Engineer: The target is a Fido domain-containing protein from Aurantimonadaceae, and the binder is a nanobody. Here are both sequences, each numbered straight along its chain.
Target: MGSRLVPLDKWVVLALHADQLAHFGGAPGLRDEGLLASAVARVGNRLLDGGRAVSLSELAASLAFGIIRNHAFIDGNKRTSLAAALVFLEANGKALRSCDDDLLRTWLDLAAGDLSEQDLARWLEPRLAPLDGRGDDAGD
Starting nanobody, the first baseline: EVQLVESGGGVVQPGGSLRLSCVASRIISRIGSIAWYRQTPGNQRDWLATIFSNGYTLYADSVKGRFTVSRDNAKNTVYLQMNSLRPEDTALYYCRDLITGYWGQGTLVTVSS

Modelled complex:
Amino acid sequence: MGSRLVPLDKWVVLALHADQLAHFGGAPGLRDEGLLASAVARVGNRLLDGGRAVSLSELAASLAFGIIRNHAFIDGNKRTSLAAALVFLEANGKALRSCDDDLLRTWLDLAAGDLSEQDLARWLEPRLAPLDGRGDDAGD
Amino acid sequence: EVQLVESGGGVVQPGGSLRLSCVASRIISRIGSIAWYRQTPGNQRDWLATIFSNGYTLYADSVKGRFTVSRDNAKNTVYLQMNSLRPEDTALYYCRDLITGYWGQGTLVTVSS
């Protein structure tokens, strides 16, 4: 049985952005609330875009890509994109299994324009693990 | 040096309640967005609930209606209120800072029948 999709509210993304600035530093500020709202809305828009089933990996990638591409914040777009993707996945029943180096490299490539939204979805898919019960995460 | 400290674990009978605390150490000037997890031996950590620095919350379906997360920013503390506890809730409970990835040491909850 599938649970209803849990989208992230823009207010969650704003909280994640503030948190990463508090820890890592950087200039505060939101360039344009509309750019943030548009990035967050990508998930809902992908669900309304009929024709085929949309995977959780595709939705997480759409959110992450939207935050990076729209560049709504003065600083911290990359770290916020990553945090938002991870929270989105967990809220929807999946954990992302990746070492820190691969995760960092992937988001750096995304931010540089060297990784497409579709590429990110493909990268995510084999790395998702269920949050409940035993899984192959025991091999970490 | 420990940055997050969980407390409040213990032994409780089925149907009982416990409140767990996650306290930021003095090294962290303020507690940020915190997620709670639990782990049984041989299994990965399961996400339970998240409270964001602005007060928004998310819950796993498995705990909705029984667990409530809250925060007291003045005390740099996040709480997990656990009600209607079941033997299946027996686990080591962890809090984690969402941005830094730091985990606390864990606090053991045992629900004995």

Analyst: Every structure and every verdict on binding here comes from computation; nothing has been measured in a laboratory.

Engineer: Take L58R first. L58 is in CDR2, lightly touching a greasy patch of the target: V6, L8, V87 and A91. What does arginine do there?

Analyst: The mutant ranks far lower, so the starting design remains the baseline. R58 packs against the target's V6 only, and the binder's Y37 and W47 lose their packing on E90. New hydrogen bonds from S53 and D97 don't make up for it in the prediction. A likely reason is that a charged side chain suits this nonpolar patch poorly.

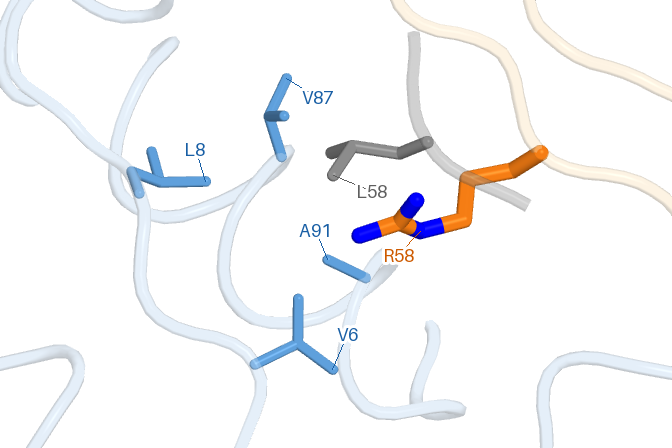
Close-up of L58R, with the old side chain in gray, the new one in orange and the target's V6, L8, V87 and A91 in blue. These views use one predicted model apiece and draw its polar contacts as dashes; only those that persist from model to model count as bonds in the text.

Engineer: Next, a double mutant: G32E in CDR1 with S53G in CDR2. G32 only grazes the target's D19, while S53 hydrogen-bonds to it. Does the pair help?

Analyst: It comes out far behind in the prediction, and the baseline stands. Neither new residue is placed reliably, so there are no new contacts to read. Glycine has no side chain to replace serine's hydrogen bond, and glutamate would bring negative charge towards an aspartate. Either could be responsible; the pair doesn't separate them.

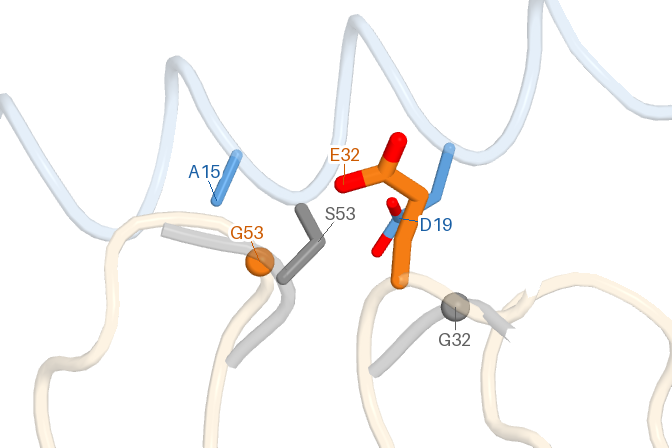
Close-up of G32E and S53G laid onto the earlier design's pose, with the target's A15 and D19.

Engineer: What about Y56V together with L58I, both in CDR2? Y56 packs on the target's D9, W11 and V12, and L58 has its light contacts with V6, L8, V87 and A91.

Analyst: The mutant ranks level with the baseline, which is kept. V56 holds on to V12 alone, and I58 lightly touches V87 and A91. The predicted contacts shrink without a matching drop in rank, and they don't explain why. Both replacements are at least nonpolar, which may suit the surface.

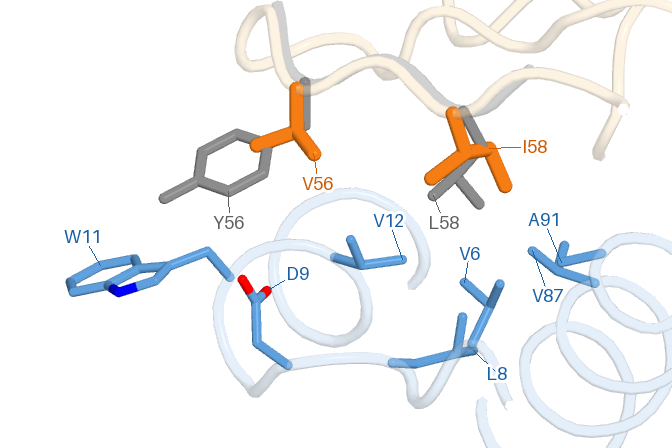
Close-up of Y56V and L58I, with the target's V6, L8, D9, W11, V12, V87 and A91.

Engineer: Now S33R, in CDR1. S33 makes two hydrogen bonds to the target's D19, one through its backbone and one through its side chain. Arginine is positive and D19 negative, so could this be a gain?

Analyst: The prediction says otherwise: the mutant ranks far lower, and the baseline doesn't change. The model can't settle on a position for R33, so no charge pair with D19 can be claimed. Size is the probable problem, since arginine is much larger than the serine it replaces.

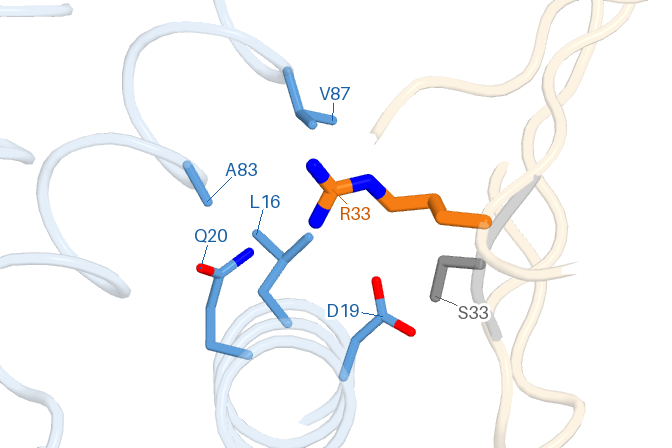
Close-up of S33R, with the target's L16, D19, Q20, A83 and V87.

Engineer: Back in CDR2, N54L comes with Y56M. N54 hydrogen-bonds to the backbone of the target's W11 and packs on A15; Y56 still packs on D9, W11 and V12. Can two greasy side chains take over?

Analyst: Not according to the model. The mutant falls far behind the baseline, which stays in place, and neither L54 nor M56 gets a dependable position. Leucine's side chain can't form the hydrogen bond that asparagine's did, which may contribute, but the two mutations can't be judged separately.

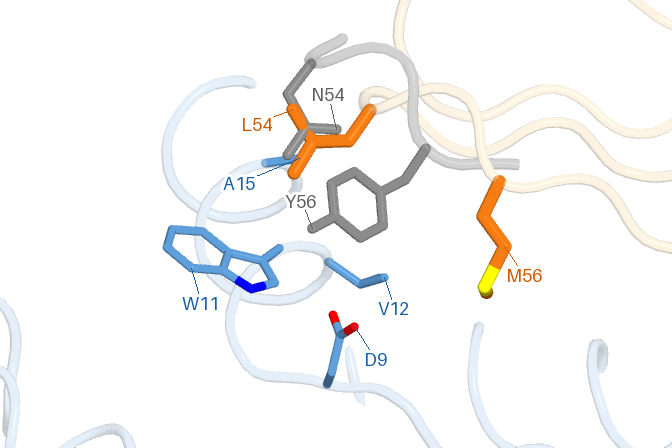
Close-up of N54L and Y56M, with the target's D9, W11, V12 and A15.

Engineer: The next mutant puts in two lysines: Y56K in CDR2 and L98K in CDR3. Y56 has the contacts just described, and L98 lightly touches the target's L16 and V87. What happens?

Analyst: It ranks higher, and it becomes the new baseline. K56 keeps the packing on D9, W11 and V12 and adds a salt bridge with D9. K98 forms one with E90. Positive side chains facing acidic residues offer a sensible explanation, though the credit belongs to the pair.

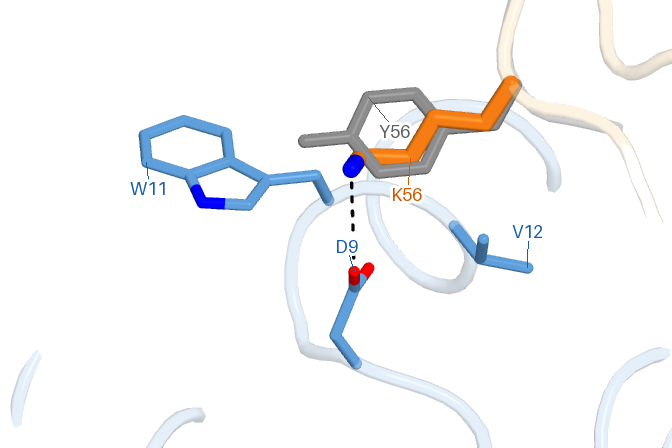
Close-up of Y56K, with the target's D9, W11 and V12.

Engineer: With K56 and K98 carried forward, consider I99M plus T100N in CDR3. In this baseline I99 packs on the target's L16, D19, Q20 and F24, and T100 packs on H23.

Analyst: This mutant ranks lower, so the baseline holds. M99 gives up L16 and gains H23, while N100 only brushes H23. Elsewhere, S33 loses its backbone hydrogen bond to D19, D46 its packing on D132, and K56 its packing on D9. Those losses may matter more than the swap at 99, but the pair leaves the cause open.

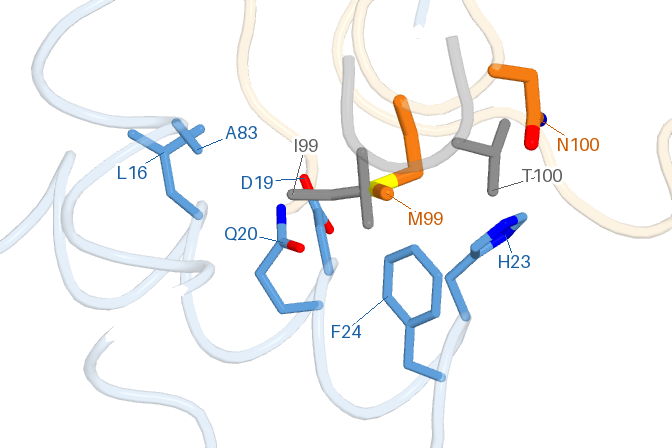
Close-up of I99M and T100N, with the target's L16, D19, Q20, H23, F24 and A83.

Engineer: T50I is a single mutation in CDR2. T50 does little more than graze the target's E90. Is there anything to gain?

Analyst: Yes, in the prediction: the mutant comes out ahead and becomes the baseline. I50 itself touches V87 only lightly, but the whole pose shifts. Q44 now packs on P130, R45 pairs backbone to backbone with L131, and F52 reaches A15. In exchange, S33's backbone bond to D19, D46's packing on D132 and F52's packing on V87 are lost. Isoleucine's own contacts don't account for the gain; the shift may.

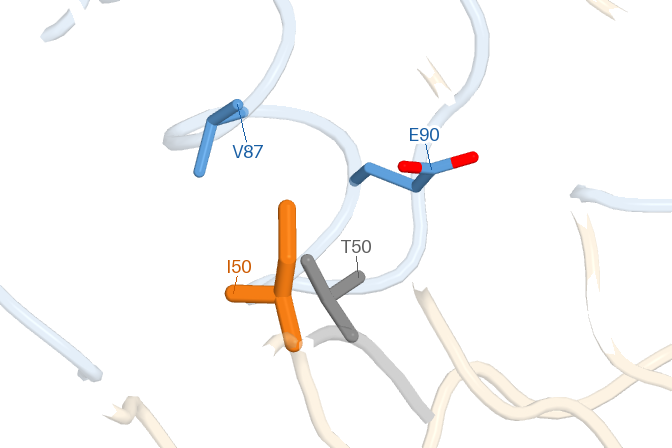
Close-up of T50I, with the target's V87 and E90.

Engineer: On that baseline, try L58F with T100G. L58 now packs on the target's V6, and T100 has no steady contact. Would a larger aromatic ring fill the patch better?

Analyst: It fills it, yet the mutant ranks lower and the baseline remains. F58 packs on V6, L8, V12, V87 and A91, and the binder's R96 gains a salt bridge with E90. G100 still has no steady contact. The contacts don't explain the drop. Glycine's added flexibility in CDR3 is one possibility, and the larger ring at 58 is another.

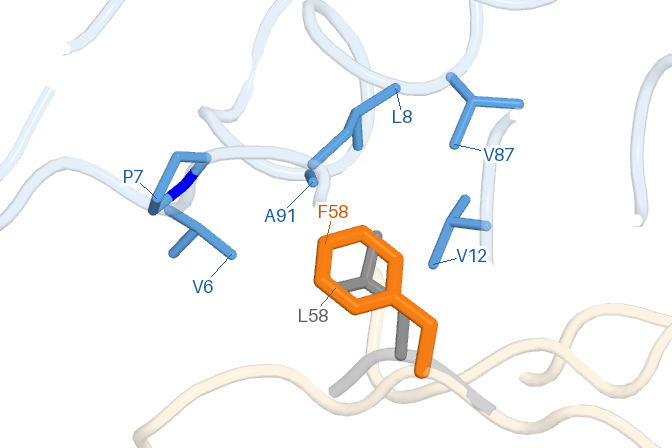
Close-up of L58F, with the target's V6, P7, L8, V12, V87 and A91.

Engineer: Suppose K56 goes back to tyrosine, K56Y, with I99Q alongside. K56 has its salt bridge with the target's D9 and packs on W11, V12 and A15; I99 packs on H23.

Analyst: The result falls behind the baseline, which is retained. Y56 hydrogen-bonds to D9 and packs on D9, W11 and V12, but loses A15. Q99 still packs on H23, and R96 again gains a salt bridge with E90. Losing lysine's positive charge beside D9 probably costs something, though I99Q may share the blame.

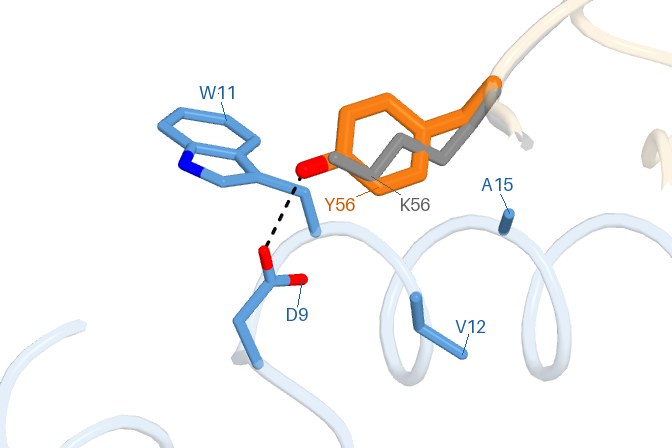
Close-up of K56Y, with the target's D9, W11, V12 and A15.

Engineer: F52M is next, on its own. F52, in CDR2, packs on the target's V12, A15 and L16. Can methionine do the same job?

Analyst: It touches the same three residues, but the mutant ranks lower and the baseline stays. N54 regains its hydrogen bond to W11's backbone and its packing on A15, while S53 loses its backbone bond to D19 and K56 its packing on A15. The missing aromatic ring is a likely part of the cost.

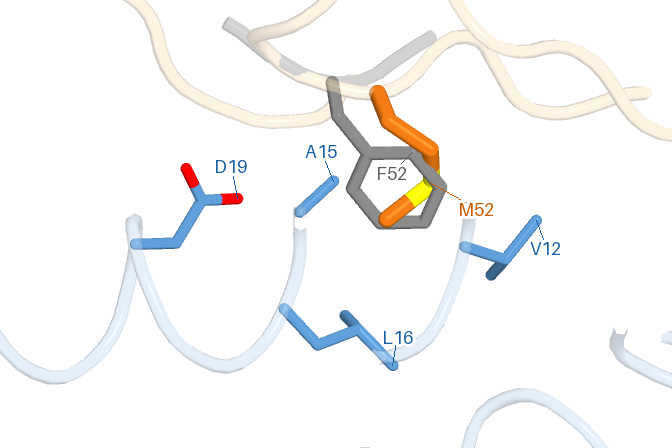
Close-up of F52M, with the target's V12, A15, L16 and D19.

Engineer: Now S53A and I99V together. S53 hydrogen-bonds to the target's D19 through both backbone and side chain, and I99 packs on H23.

Analyst: The mutant ranks far lower, leaving the baseline as it was. A53 merely brushes D19, with both hydrogen bonds gone. V99 packs on D19 as well as H23, and K56 loses A15. Alanine has no hydroxyl to offer D19, which plausibly hurts, but valine's share is unknown.

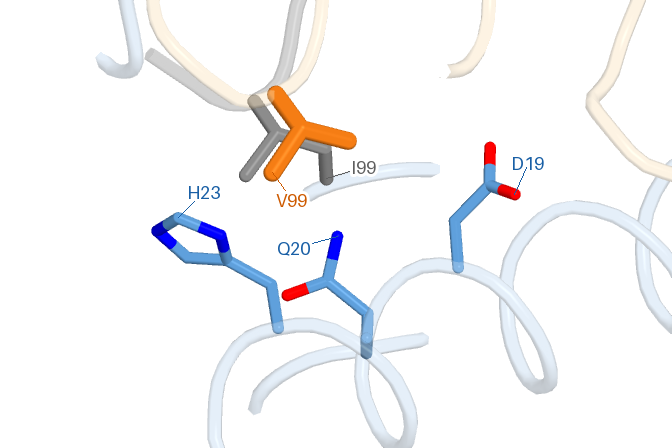
Close-up of I99V, with the target's D19, Q20 and H23.

Engineer: F52N with L58W: a polar residue replaces F52, which packs on the target's V12, A15 and L16, and a bulky one replaces L58, which packs on V6.

Analyst: A large drop in the prediction, so the baseline is unchanged. Neither N52 nor W58 is placed with any certainty. Asparagine is a poor chemical match for the nonpolar surface under F52, but tryptophan's bulk could be at fault too.

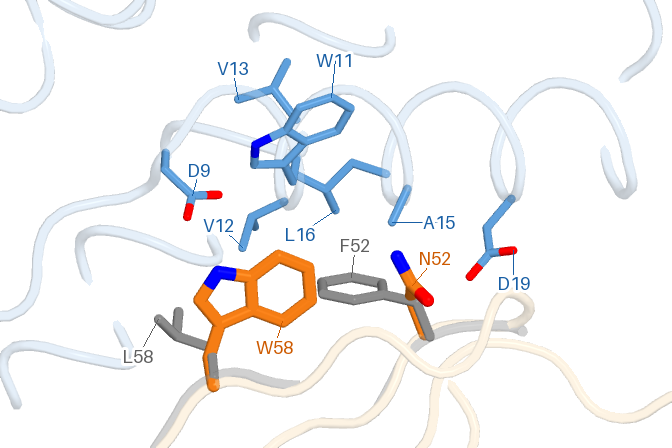
Close-up of F52N and L58W laid onto the earlier design's pose, with the target's D9, W11, V12, V13, A15, L16 and D19.

Engineer: And F52P by itself? The same V12, A15 and L16 contacts are at stake.

Analyst: It ranks far below the baseline, which stands. P52 packs only on A15. S33 regains its backbone bond to D19, I50 packs on V87 and N54 on A15, but those gains don't offset the change. Proline is nonpolar, so the shortfall probably lies in its smaller size and missing aromatic ring.

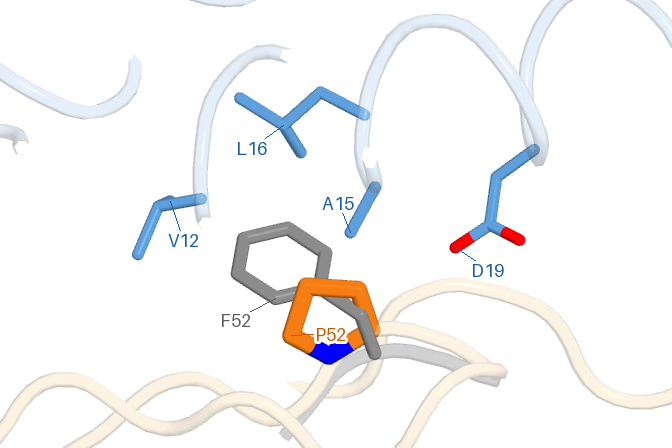
Close-up of F52P, with the target's V12, A15, L16 and D19.

Engineer: S53N swaps one polar side chain for another. S53 still has both hydrogen bonds to the target's D19. Could asparagine keep them?

Analyst: It doesn't in the model, and the mutant ranks lower; the baseline is kept. N53 only skims D19, although N54 gains packing on A15. Asparagine can hydrogen-bond, so its larger size is the likelier trouble.

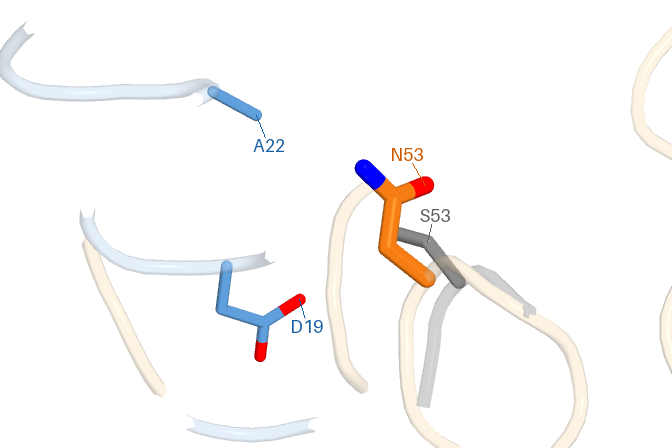
Close-up of S53N, with the target's D19 and A22.

Engineer: F52N returns, this time with Y59F. F52 has its usual three partners, and Y59, also in CDR2, just touches the target's V6.

Analyst: The mutant comes out far behind, and the baseline holds. N52 packs on A15 alone, while F59 touches V6 as lightly as Y59 did. S33, I50 and R96 gain contacts with D19, V87 and E90, but S53 loses its backbone bond to D19 and K56 its hold on A15. Replacing a large aromatic with a small polar residue is the more obvious suspect, though Y59F isn't tested alone.

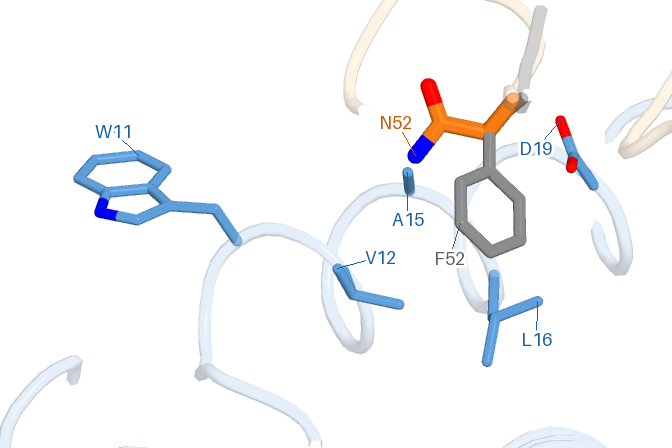
Close-up of F52N, with the target's W11, V12, A15, L16 and D19.

Engineer: F52Y keeps the ring and adds a hydroxyl. Does that change anything against V12, A15 and L16?

Analyst: Hardly: the mutant ranks on a par with the baseline, which is kept. Y52 packs on the same three residues and also on D19. Keeping the aromatic ring probably preserves what matters, and the extra contact brings no predicted advantage.

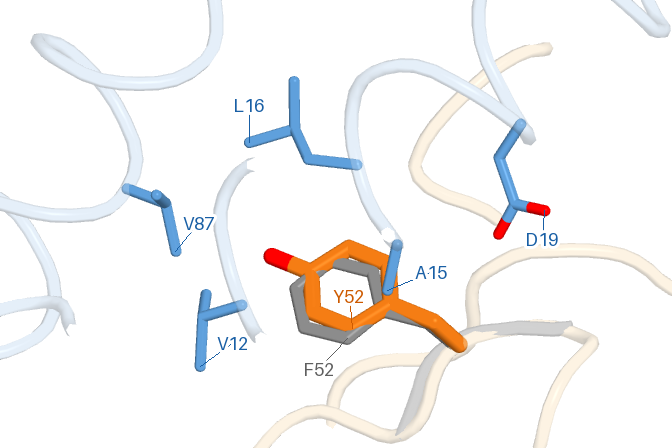
Close-up of F52Y, with the target's V12, A15, L16, D19 and V87.

Engineer: Which design does that leave on top?

Analyst: The starting nanobody with Y56K, L98K and T50I. It ranks far higher than the start, with a confidently modelled interface.
Final design: EVQLVESGGGVVQPGGSLRLSCVASRIISRIGSIAWYRQTPGNQRDWLAIIFSNGKTLYADSVKGRFTVSRDNAKNTVYLQMNSLRPEDTALYYCRDKITGYWGQGTLVTVSS

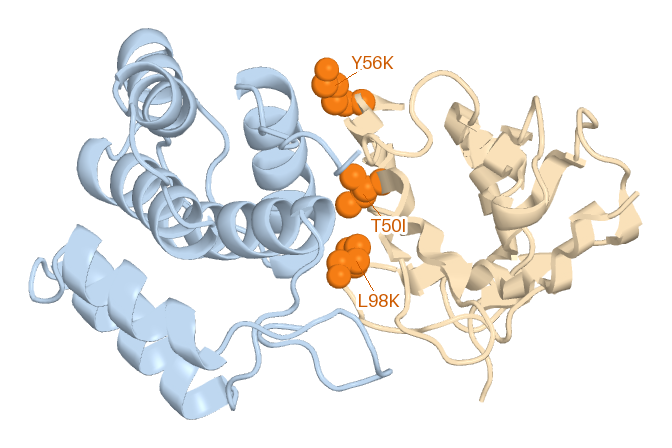
The whole final complex, with the target in pale blue, the binder in pale orange and the side chains that differ from the start as orange spheres.

Engineer: So what does this target want from a binder?

Analyst: The predictions favor four things. First, a large aromatic at 52, over the target's V12, A15 and L16: phenylalanine and tyrosine rank alike, methionine lower, proline far lower, and both mutants with asparagine far lower.

Second, small hydroxyl residues facing D19. At 53, asparagine alone ranks lower, and the pairs containing glycine or alanine drop far. At 33, arginine is strongly disfavored.

Third, positive charge opposite the target's acids: K56 by D9 and K98 by E90. They arrived together, so their shares are unknown. In the final model, R96 also bridges D137 and D140.

Fourth, a modest nonpolar residue at 58, near V6. Arginine there is heavily penalized; isoleucine is tolerated in a pair, while the pairs with phenylalanine or tryptophan rank lower.

Isoleucine at 50 helps by itself, for reasons its contacts don't show. Keeping I99 looks prudent, but its three replacements were all tested in pairs. N54 is less certain still.

What to avoid, then, is charge on the greasy patch, bulk beside D19, and counting contacts as proof: L58F gains several, and its mutant still ranks lower.